The target is a cytoplasmic protein from the Brucella/Ochrobactrum group, or possibly one domain of it.

Target sequence: MDDTASFPEMEDGEDMETATRSETVAYIEQMLEQLSLMAKSMNYVLLAYMIEIALIEAREALHNEAES

Starting nanobody, numbered sequentially along the chain: QVQLVESGGGSVQAGGSLRLSCVASGDNFTLDLVGWFRQAPGKEREGVAALYVSDGSTYYADSVKGRFTVSLDNAKNTVYLQMNSLKPEDTALYYCAAIASRPGPGGLRRRYHYWGQGTQVTVSA

Structure prediction before any mutation:
């Protein structure tokens, strides 16, 4: 009876740089959402609108990182 | 694409009223956020009013609260700014702006932002 034990190698197919970029963009998007709420609460109408535009770009970047 | 066309600007004496209109036209879009912005000569652009379509909430610059009302006729994709009790300080070029959702590359829905060309409002003392 042969008892051969070998540890399966863990394959990390995810690029650490790519995962870090995706996590960073997600954090930026979450912070922008909070900043938008703060600007609205102060009636900073232009600032809130400009943050919404930044959110469009952040969400696009997040989508692009998820597809790469 | 989506085009924004403003109308309703003009000259009025202090204490008067004007109603600005902004028609959004294009194919296959949904308005998410609409707003009015203004810029007077020698001054930075400022926000006047915004309407968030998802919850109907409205926001106004402190200088116009109680005098201006932003509204949206969703059936006509037309944004309004009712301006009452106008003051000389309200003299500016007024811009309509919007964020709309529409199909992007690959058919997936994306958000885009648009600005109108502006309409002049002049309030005489």
């Amino acid at each position: 009876m042969d008892d051969t034990a070998s540890f399966p190698e863990m394959e990390d197919g995810e690029d650490m740089e790519t995962a870090t970029r995706s996590e960073t963009v997600a954090y930026i998007e979450q912070m922008l959402e909070q900043l938008s709420l703060m600007a609205k609460s102060m009636n900073y109408v232009l600032l809130a609108y400009m943050i919404e535009i930044a959110l469009i770009e952040a969400r696009e970047a997040l989508h692009n990182e998820a597809e790469s | 694409q989506v085009q924004l066309v403003e109308s309703g600007g003009g000259s009025v004496q202090a204490g008067g009223s004007l109603r600005l209109s902004c028609v959004a036209s294009g194919d296959n879009f949904t308005l998410d956020l609409v707003g009015w912005f203004r810029q007077a000569p020698g001054k930075e652009r400022e926000g006047v009013a915004a309407l968030y379509v998802s919850d109907g909430s409205t926001y106004y610059a402190d200088s116009v609260k109680g005098r201006f009302t932003v509204s949206l006729d969703n059936a006509k994709n037309t944004v309004y700014l009712q301006m009452n009790s106008l003051k000389p300080e309200d003299t500016a070029l007024y811009y309509c702006a919007a964020i709309a959702s529409r199909p992007g590359p690959g058919g997936l829905r994306r958000r885009y932002h648009y600005w109108g060309q502006g309409t002049q409002v002049t309030v005489s003392a």

Nothing here is measured: all structures and effects on binding are computed predictions.

## Design 1

Ile99→Ser/Arg110→Asn, both in the binder's CDR3, leaves its predicted hold on the target far looser than that of the starting design, which remains the running best. Ile99 lies against target Tyr49, Glu52 and Ile56, and Arg110 forms a salt bridge with target Glu60. The variant cannot be placed reliably. Lost nonpolar surface, lost charge or both could be responsible.

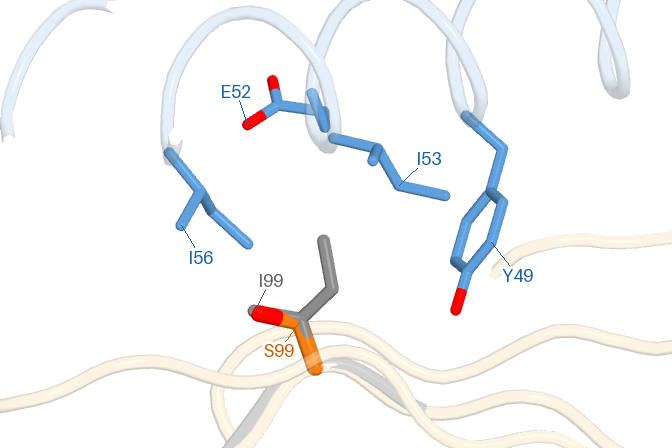
Ile99→Ser overlaid on the earlier pose near target Tyr49, Glu52, Ile53 and Ile56, with the old side chain gray, the new one orange and target residues blue. The close-ups each come from a single predicted structure, whose polar contacts are dashed; the text goes by what most predictions agree on, which may be fewer bonds.

## Design 2

When Tyr52→Thr/Tyr59→Val is introduced into CDR2 of the running best, predicted binding improves. Both tyrosines rest against target Lys40, and Tyr52 also meets target Glu52. Thr52 now hydrogen-bonds to that glutamate, while Val59 contacts target Lys40, Asn43 and Val45.

The pose shifts. Binder Ser57 gains a hydrogen bond to target Lys40, and binder Asp62 gains one to target Asn43. Binder Ala97 and Ile99 draw away from target Tyr49, and Ile99 also leaves target Glu52. Smaller side chains may let CDR2 sit closer, though neither can be credited alone. Both substitutions are carried forward.

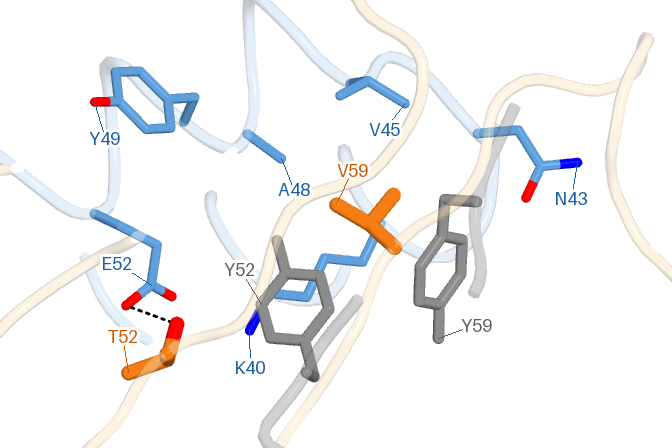
Tyr52→Thr/Tyr59→Val with target Lys40, Asn43, Val45 and Glu52.

## Design 3

The predicted effect of Thr52→Arg/Val59→Tyr on binding is strongly negative. Arg52 replaces threonine's hydrogen bond to target Glu52 with a salt bridge, but brings its positive charge near target Lys40 and Arg59. Tyr59 trades target Asn43 for Ala48, and binder Ser57 loses its bond to Lys40. Repulsion and added bulk may together outweigh the salt bridge.

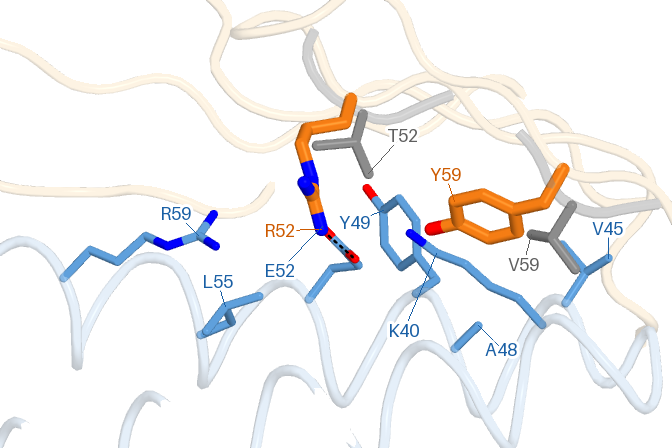
Thr52→Arg/Val59→Tyr with target Lys40, Val45, Ala48, Glu52 and Arg59.

## Design 4

Gly35→Leu, in CDR1, leaves the predicted hold looser than that of the running best. Glycine only grazes target Tyr49, whereas leucine contacts both Leu46 and Tyr49. However, the binder's framework Phe37 loses those same partners, and binder Ala98 loses its backbone hydrogen bond to Tyr49. The space beside glycine seems to be room that the target's tyrosine needs.

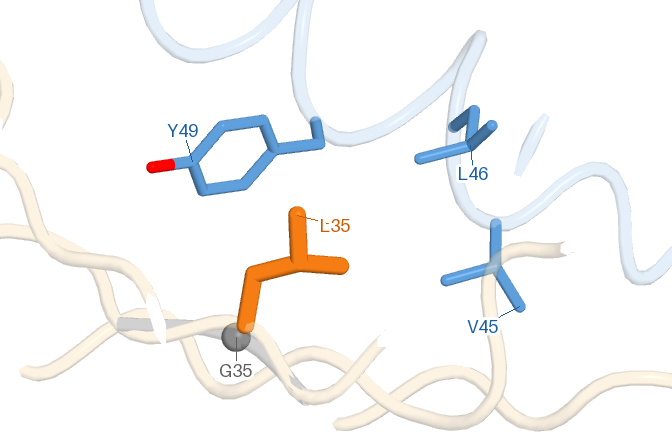
Gly35→Leu with target Val45, Leu46 and Tyr49.

## Design 5

When Val59→Tyr/Ile99→Lys is introduced into the running best, predicted binding declines sharply. Tyr59 again reaches target Ala48 in place of Asn43. Lys99 keeps isoleucine's contact with target Ile53, adds Ile56 and pairs with Glu57, while binder Arg109 gains a salt bridge to target Glu60. These mostly favorable-looking contacts do not explain the size of the drop.

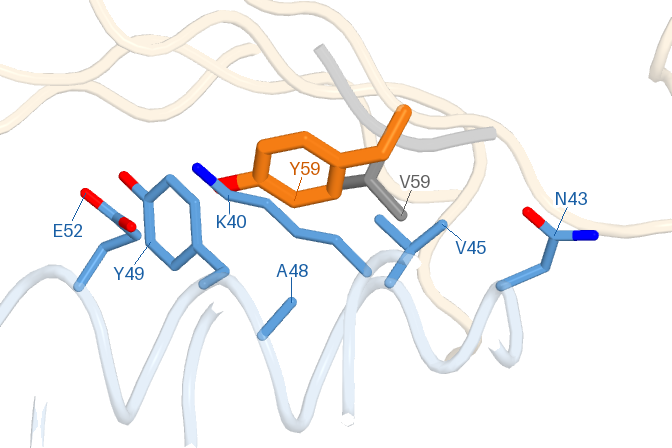
Val59→Tyr with target Lys40, Asn43, Val45 and Ala48.

## Design 6

The predicted effect of Arg102→Tyr on binding is about neutral. Neither side chain makes a lasting contact with the target, which probably explains the tolerance at this CDR3 position. Elsewhere, binder Leu33 reaches target Ile53 and binder Arg109 gains a backbone hydrogen bond to target Glu60, without clear benefit. The running best keeps Arg102.

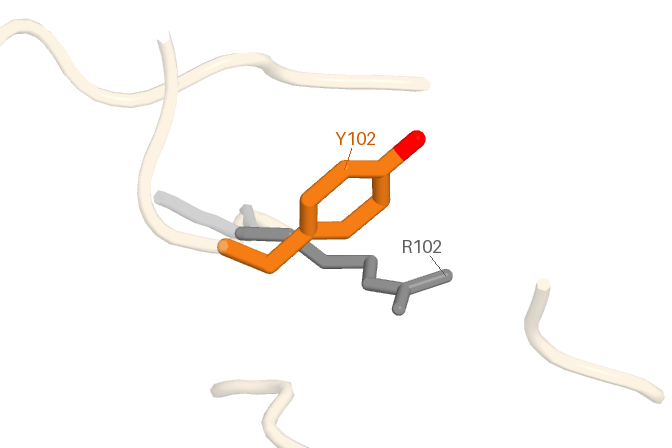
Arg102→Tyr, with no target residue near enough to be drawn.

## Design 7

Asn28→Thr/Ile99→Arg leaves the predicted hold far looser than that of the running best, and the binding mode becomes uncertain. Asn28, in CDR1, has no regular partner on the target, while Ile99 rests against target Ile53. A charged group beside that nonpolar residue is a plausible cause, but an effect of Thr28 on loop shape cannot be excluded.

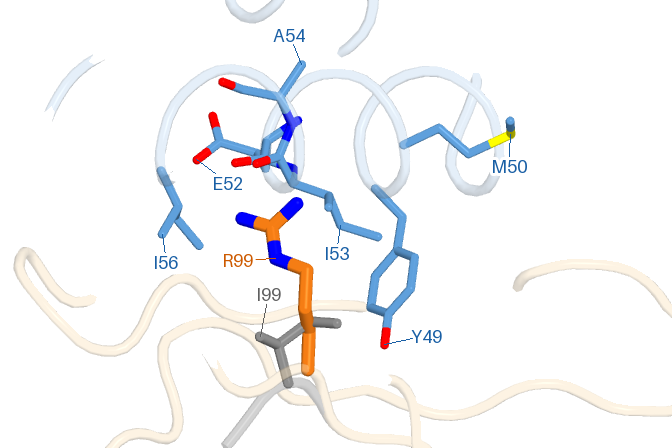
Ile99→Arg overlaid on the earlier pose near target Tyr49, Glu52, Ile53 and Ile56.

## Design 8

When Asp32→Lys/Val59→Tyr is introduced into the running best, predicted binding declines. Lys32, in CDR1, only brushes target Ile56, as aspartate does, and finds no charged partner. Tyr59 once more exchanges target Asn43 for Ala48. The changed contacts point toward the tyrosine, although the pair does not isolate it.

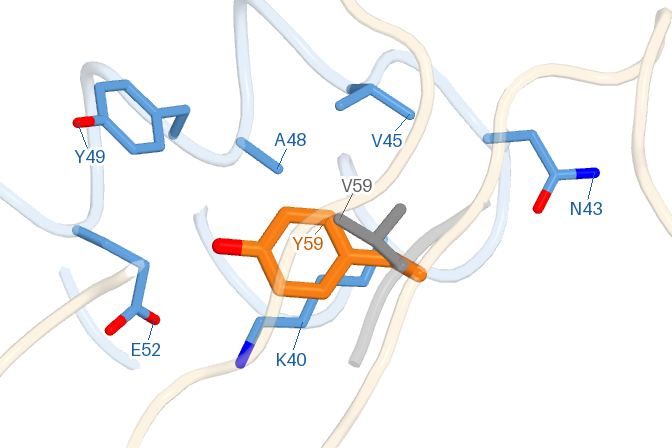
Val59→Tyr with target Lys40, Asn43, Val45 and Ala48.

## Design 9

The predicted effect of Leu33→Tyr/Ile99→Met on binding is strongly negative. Tyr33, in CDR1, keeps leucine's contacts with target Tyr49 and Glu52 and extends to Lys40. Met99 spreads from target Ile53 onto Tyr49, Glu52 and Ile56. Despite this broader contact, the hydrogen bonds from binder Thr52 to target Glu52 and from binder Ser57 to target Lys40 disappear, as does binder Arg111's contact with target Glu60. The new side chains may crowd CDR2 out of position.

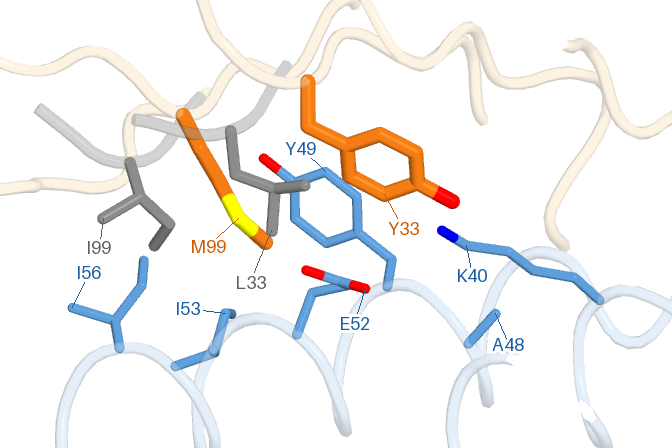
Leu33→Tyr/Ile99→Met with target Lys40, Tyr49, Glu52, Ile53 and Ile56.

## Design 10

Leu33→Val/Ser54→Leu leaves the predicted hold far looser than that of the running best, with no dependable placement on the target. Valine may be too short to reproduce Leu33's fit against target Tyr49 and Glu52. Ser54, in CDR2, has no consistent target contact, and its share of the loss is unknown.

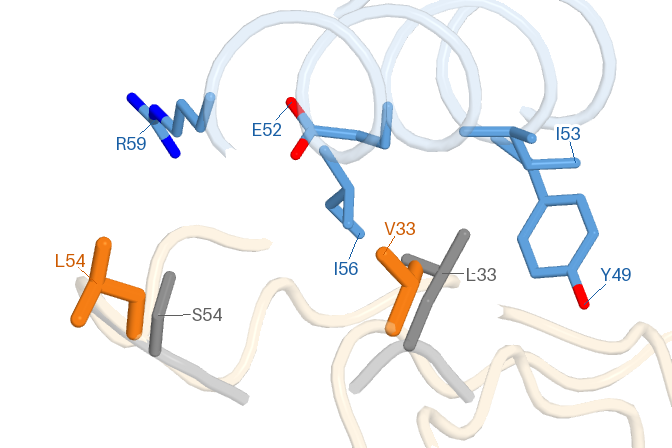
Leu33→Val/Ser54→Leu with target Tyr49, Glu52, Ile56 and Arg59.

## Design 11

When Thr52→Leu/Ala97→Asn is introduced into the running best, predicted binding declines steeply and the pose is unresolved. Leucine lacks the hydroxyl that lets Thr52 hydrogen-bond to target Glu52. Asparagine puts a larger, polar group at the base of CDR3, where Ala97 just skims target Tyr49. Either could upset the fit.

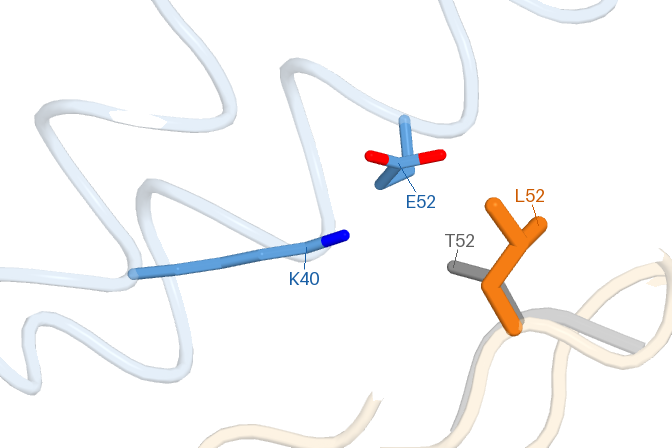
Thr52→Leu with target Lys40 and Glu52.

## Design 12

The predicted effect of Asp32→Trp/Gly35→Val on binding is strongly negative, and no convincing complex emerges. Asp32 and Gly35 make only marginal contact, with target Ile56 and Tyr49 respectively. Valine may crowd Tyr49, as leucine appears to in design 4, but the bulky tryptophan could also contribute.

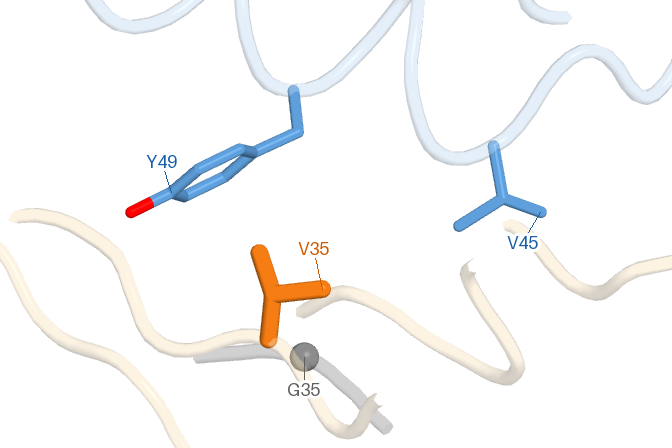
Gly35→Val with target Val45 and Tyr49.

## Design 13

Leu33→Trp/Ser54→Asp leaves the predicted hold far looser than that of the running best. The variant's position is too uncertain to assign contacts. Tryptophan may be too large for leucine's place against target Tyr49 and Glu52, while the effect of a negative charge at binder position 54 cannot be separated out.

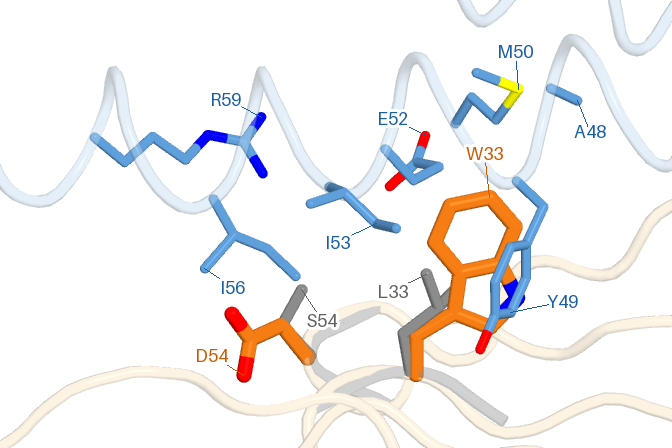
Leu33→Trp/Ser54→Asp overlaid on the earlier pose near target Tyr49, Glu52, Ile56 and Arg59.

## Design 14

When Leu33→Asn is introduced into the running best, predicted binding declines sharply and the binder no longer docks reliably. Asparagine is close to leucine in size but polar, so the contact with target Tyr49 and Glu52 probably depends on a nonpolar surface. Taken with the valine, tyrosine and tryptophan variants, this isolated substitution suggests that both leucine's chemistry and its shape matter.

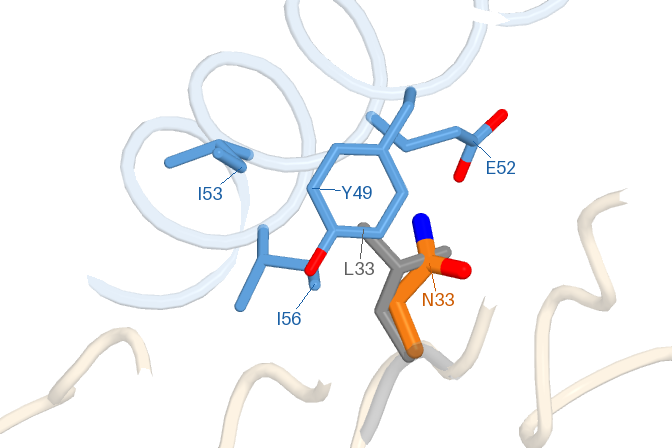
Leu33→Asn with target Tyr49, Glu52, Ile53 and Ile56.

## Design 15

The predicted effect of Asp32→Arg on binding is positive. Where aspartate hardly reaches target Ile56, arginine lies against it and forms a salt bridge with target Glu60. Its long chain and positive tip seem to suit a helix face with a nonpolar residue one turn from an acidic one. Lysine makes no such bridge in design 8, so charge alone may not suffice. Arg32 joins the running best.

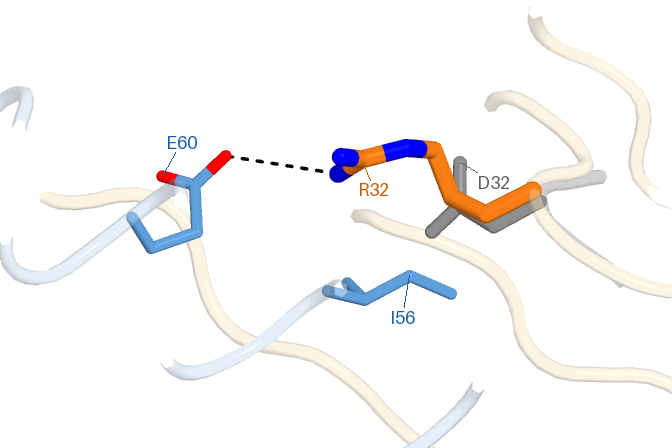
Asp32→Arg with target Ile56 and Glu60.

## Design 16

Ile99→Tyr/Arg109→Lys, both in CDR3, leaves the predicted hold tighter than that of the running best. Tyr99 keeps isoleucine's contact with target Ile53, adds Ile56 and hydrogen-bonds to Glu57. Lys109 lightly touches target Glu60, where arginine has no stable contact. Binder Leu33 gains target Ile53, and binder Arg111 moves from target Ile56 to Glu57.

An uncharged ring with a polar tip plausibly suits this patch better than the serine, lysine, arginine or methionine tried earlier. Every substitution at position 99 comes paired with another, however, so that remains an inference. Both substitutions are carried forward.

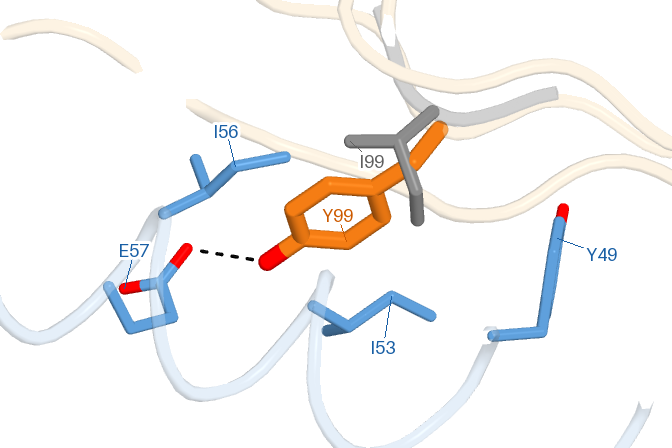
Ile99→Tyr with target Tyr49, Ile53, Ile56 and Glu57.

## Design 17

When Gly35→Arg is introduced into the running best, predicted binding declines steeply. Arginine presses against target Tyr49, which glycine scarcely meets. As with Leu35, binder Phe37 loses target Leu46 and Tyr49, and binder Ala98 loses its backbone bond to Tyr49. A new backbone bond from binder Tyr99 to Tyr49 and contact between binder Leu33 and target Ile56 do not compensate. Such different side chains causing the same losses suggests a lack of room.

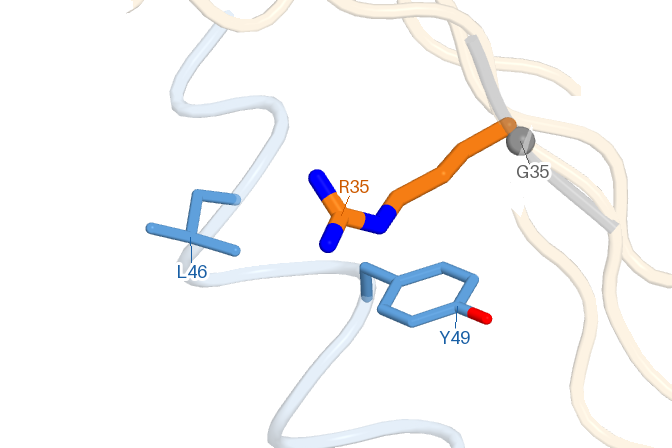
Gly35→Arg with target Leu46 and Tyr49.

## Design 18

The predicted effect of Val59→His on binding is negative. Like tyrosine, histidine keeps target Lys40 and Val45 but exchanges Asn43 for Ala48. Binder Ser57 also loses its hydrogen bond to Lys40. This single substitution supports the idea that compact valine fits here better than a ring, and Val59 stays.

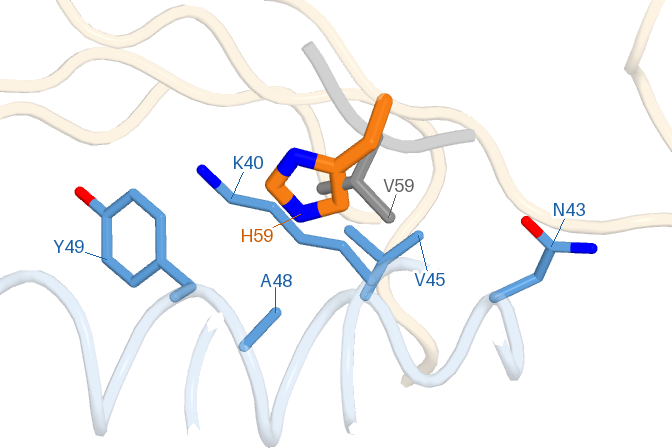
Val59→His with target Lys40, Asn43, Val45 and Ala48.

## What the predictions favor

The overall best is design 16, carrying Asp32→Arg/Tyr52→Thr/Tyr59→Val/Ile99→Tyr/Arg109→Lys. Its interface is modelled with confidence, and its predicted binding is far better than that of the starting design.

Final sequence: QVQLVESGGGSVQAGGSLRLSCVASGDNFTLRLVGWFRQAPGKEREGVAALTVSDGSTVYADSVKGRFTVSLDNAKNTVYLQMNSLKPEDTALYYCAAYASRPGPGGLKRRYHYWGQGTQVTVSA

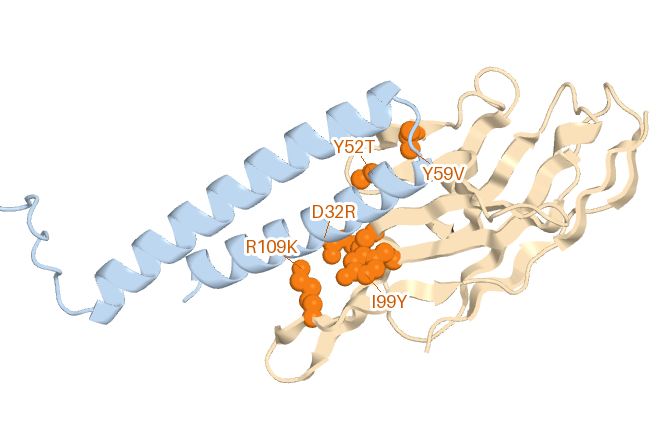
The final complex, with the target pale blue, the binder pale orange and side chains that differ from the start as orange spheres.

Around target Tyr49, the predictions favor nonpolar contact with room for the ring. Binder Leu33 and Phe37 supply the contact, the Ala98 backbone and His113 supply hydrogen bonds, and Gly35 leaves space.

Near target Lys40, Asn43, Val45 and Glu52, they favor compact CDR2 side chains: a small hydrogen-bonding threonine at binder position 52 and a nonpolar valine at 59. These accompany hydrogen bonds from binder Ser57 to Lys40, and from framework Asp62 and Lys65 to Asn43.

Along target Ile53, Ile56, Glu57 and Glu60, they favor side chains that cover nonpolar surface and end in a partner for glutamate, as binder Arg32 and Tyr99 do. Binder Arg111 adds salt bridges to both glutamates.

The predictions argue against replacing binder Leu33, adding a side chain at 35 or putting a ring at 59. Less certainly, they disfavor bulk at 52 and positive charge at 52 or 99. Above all, they give little reward for new contacts that displace existing hydrogen bonds and packing.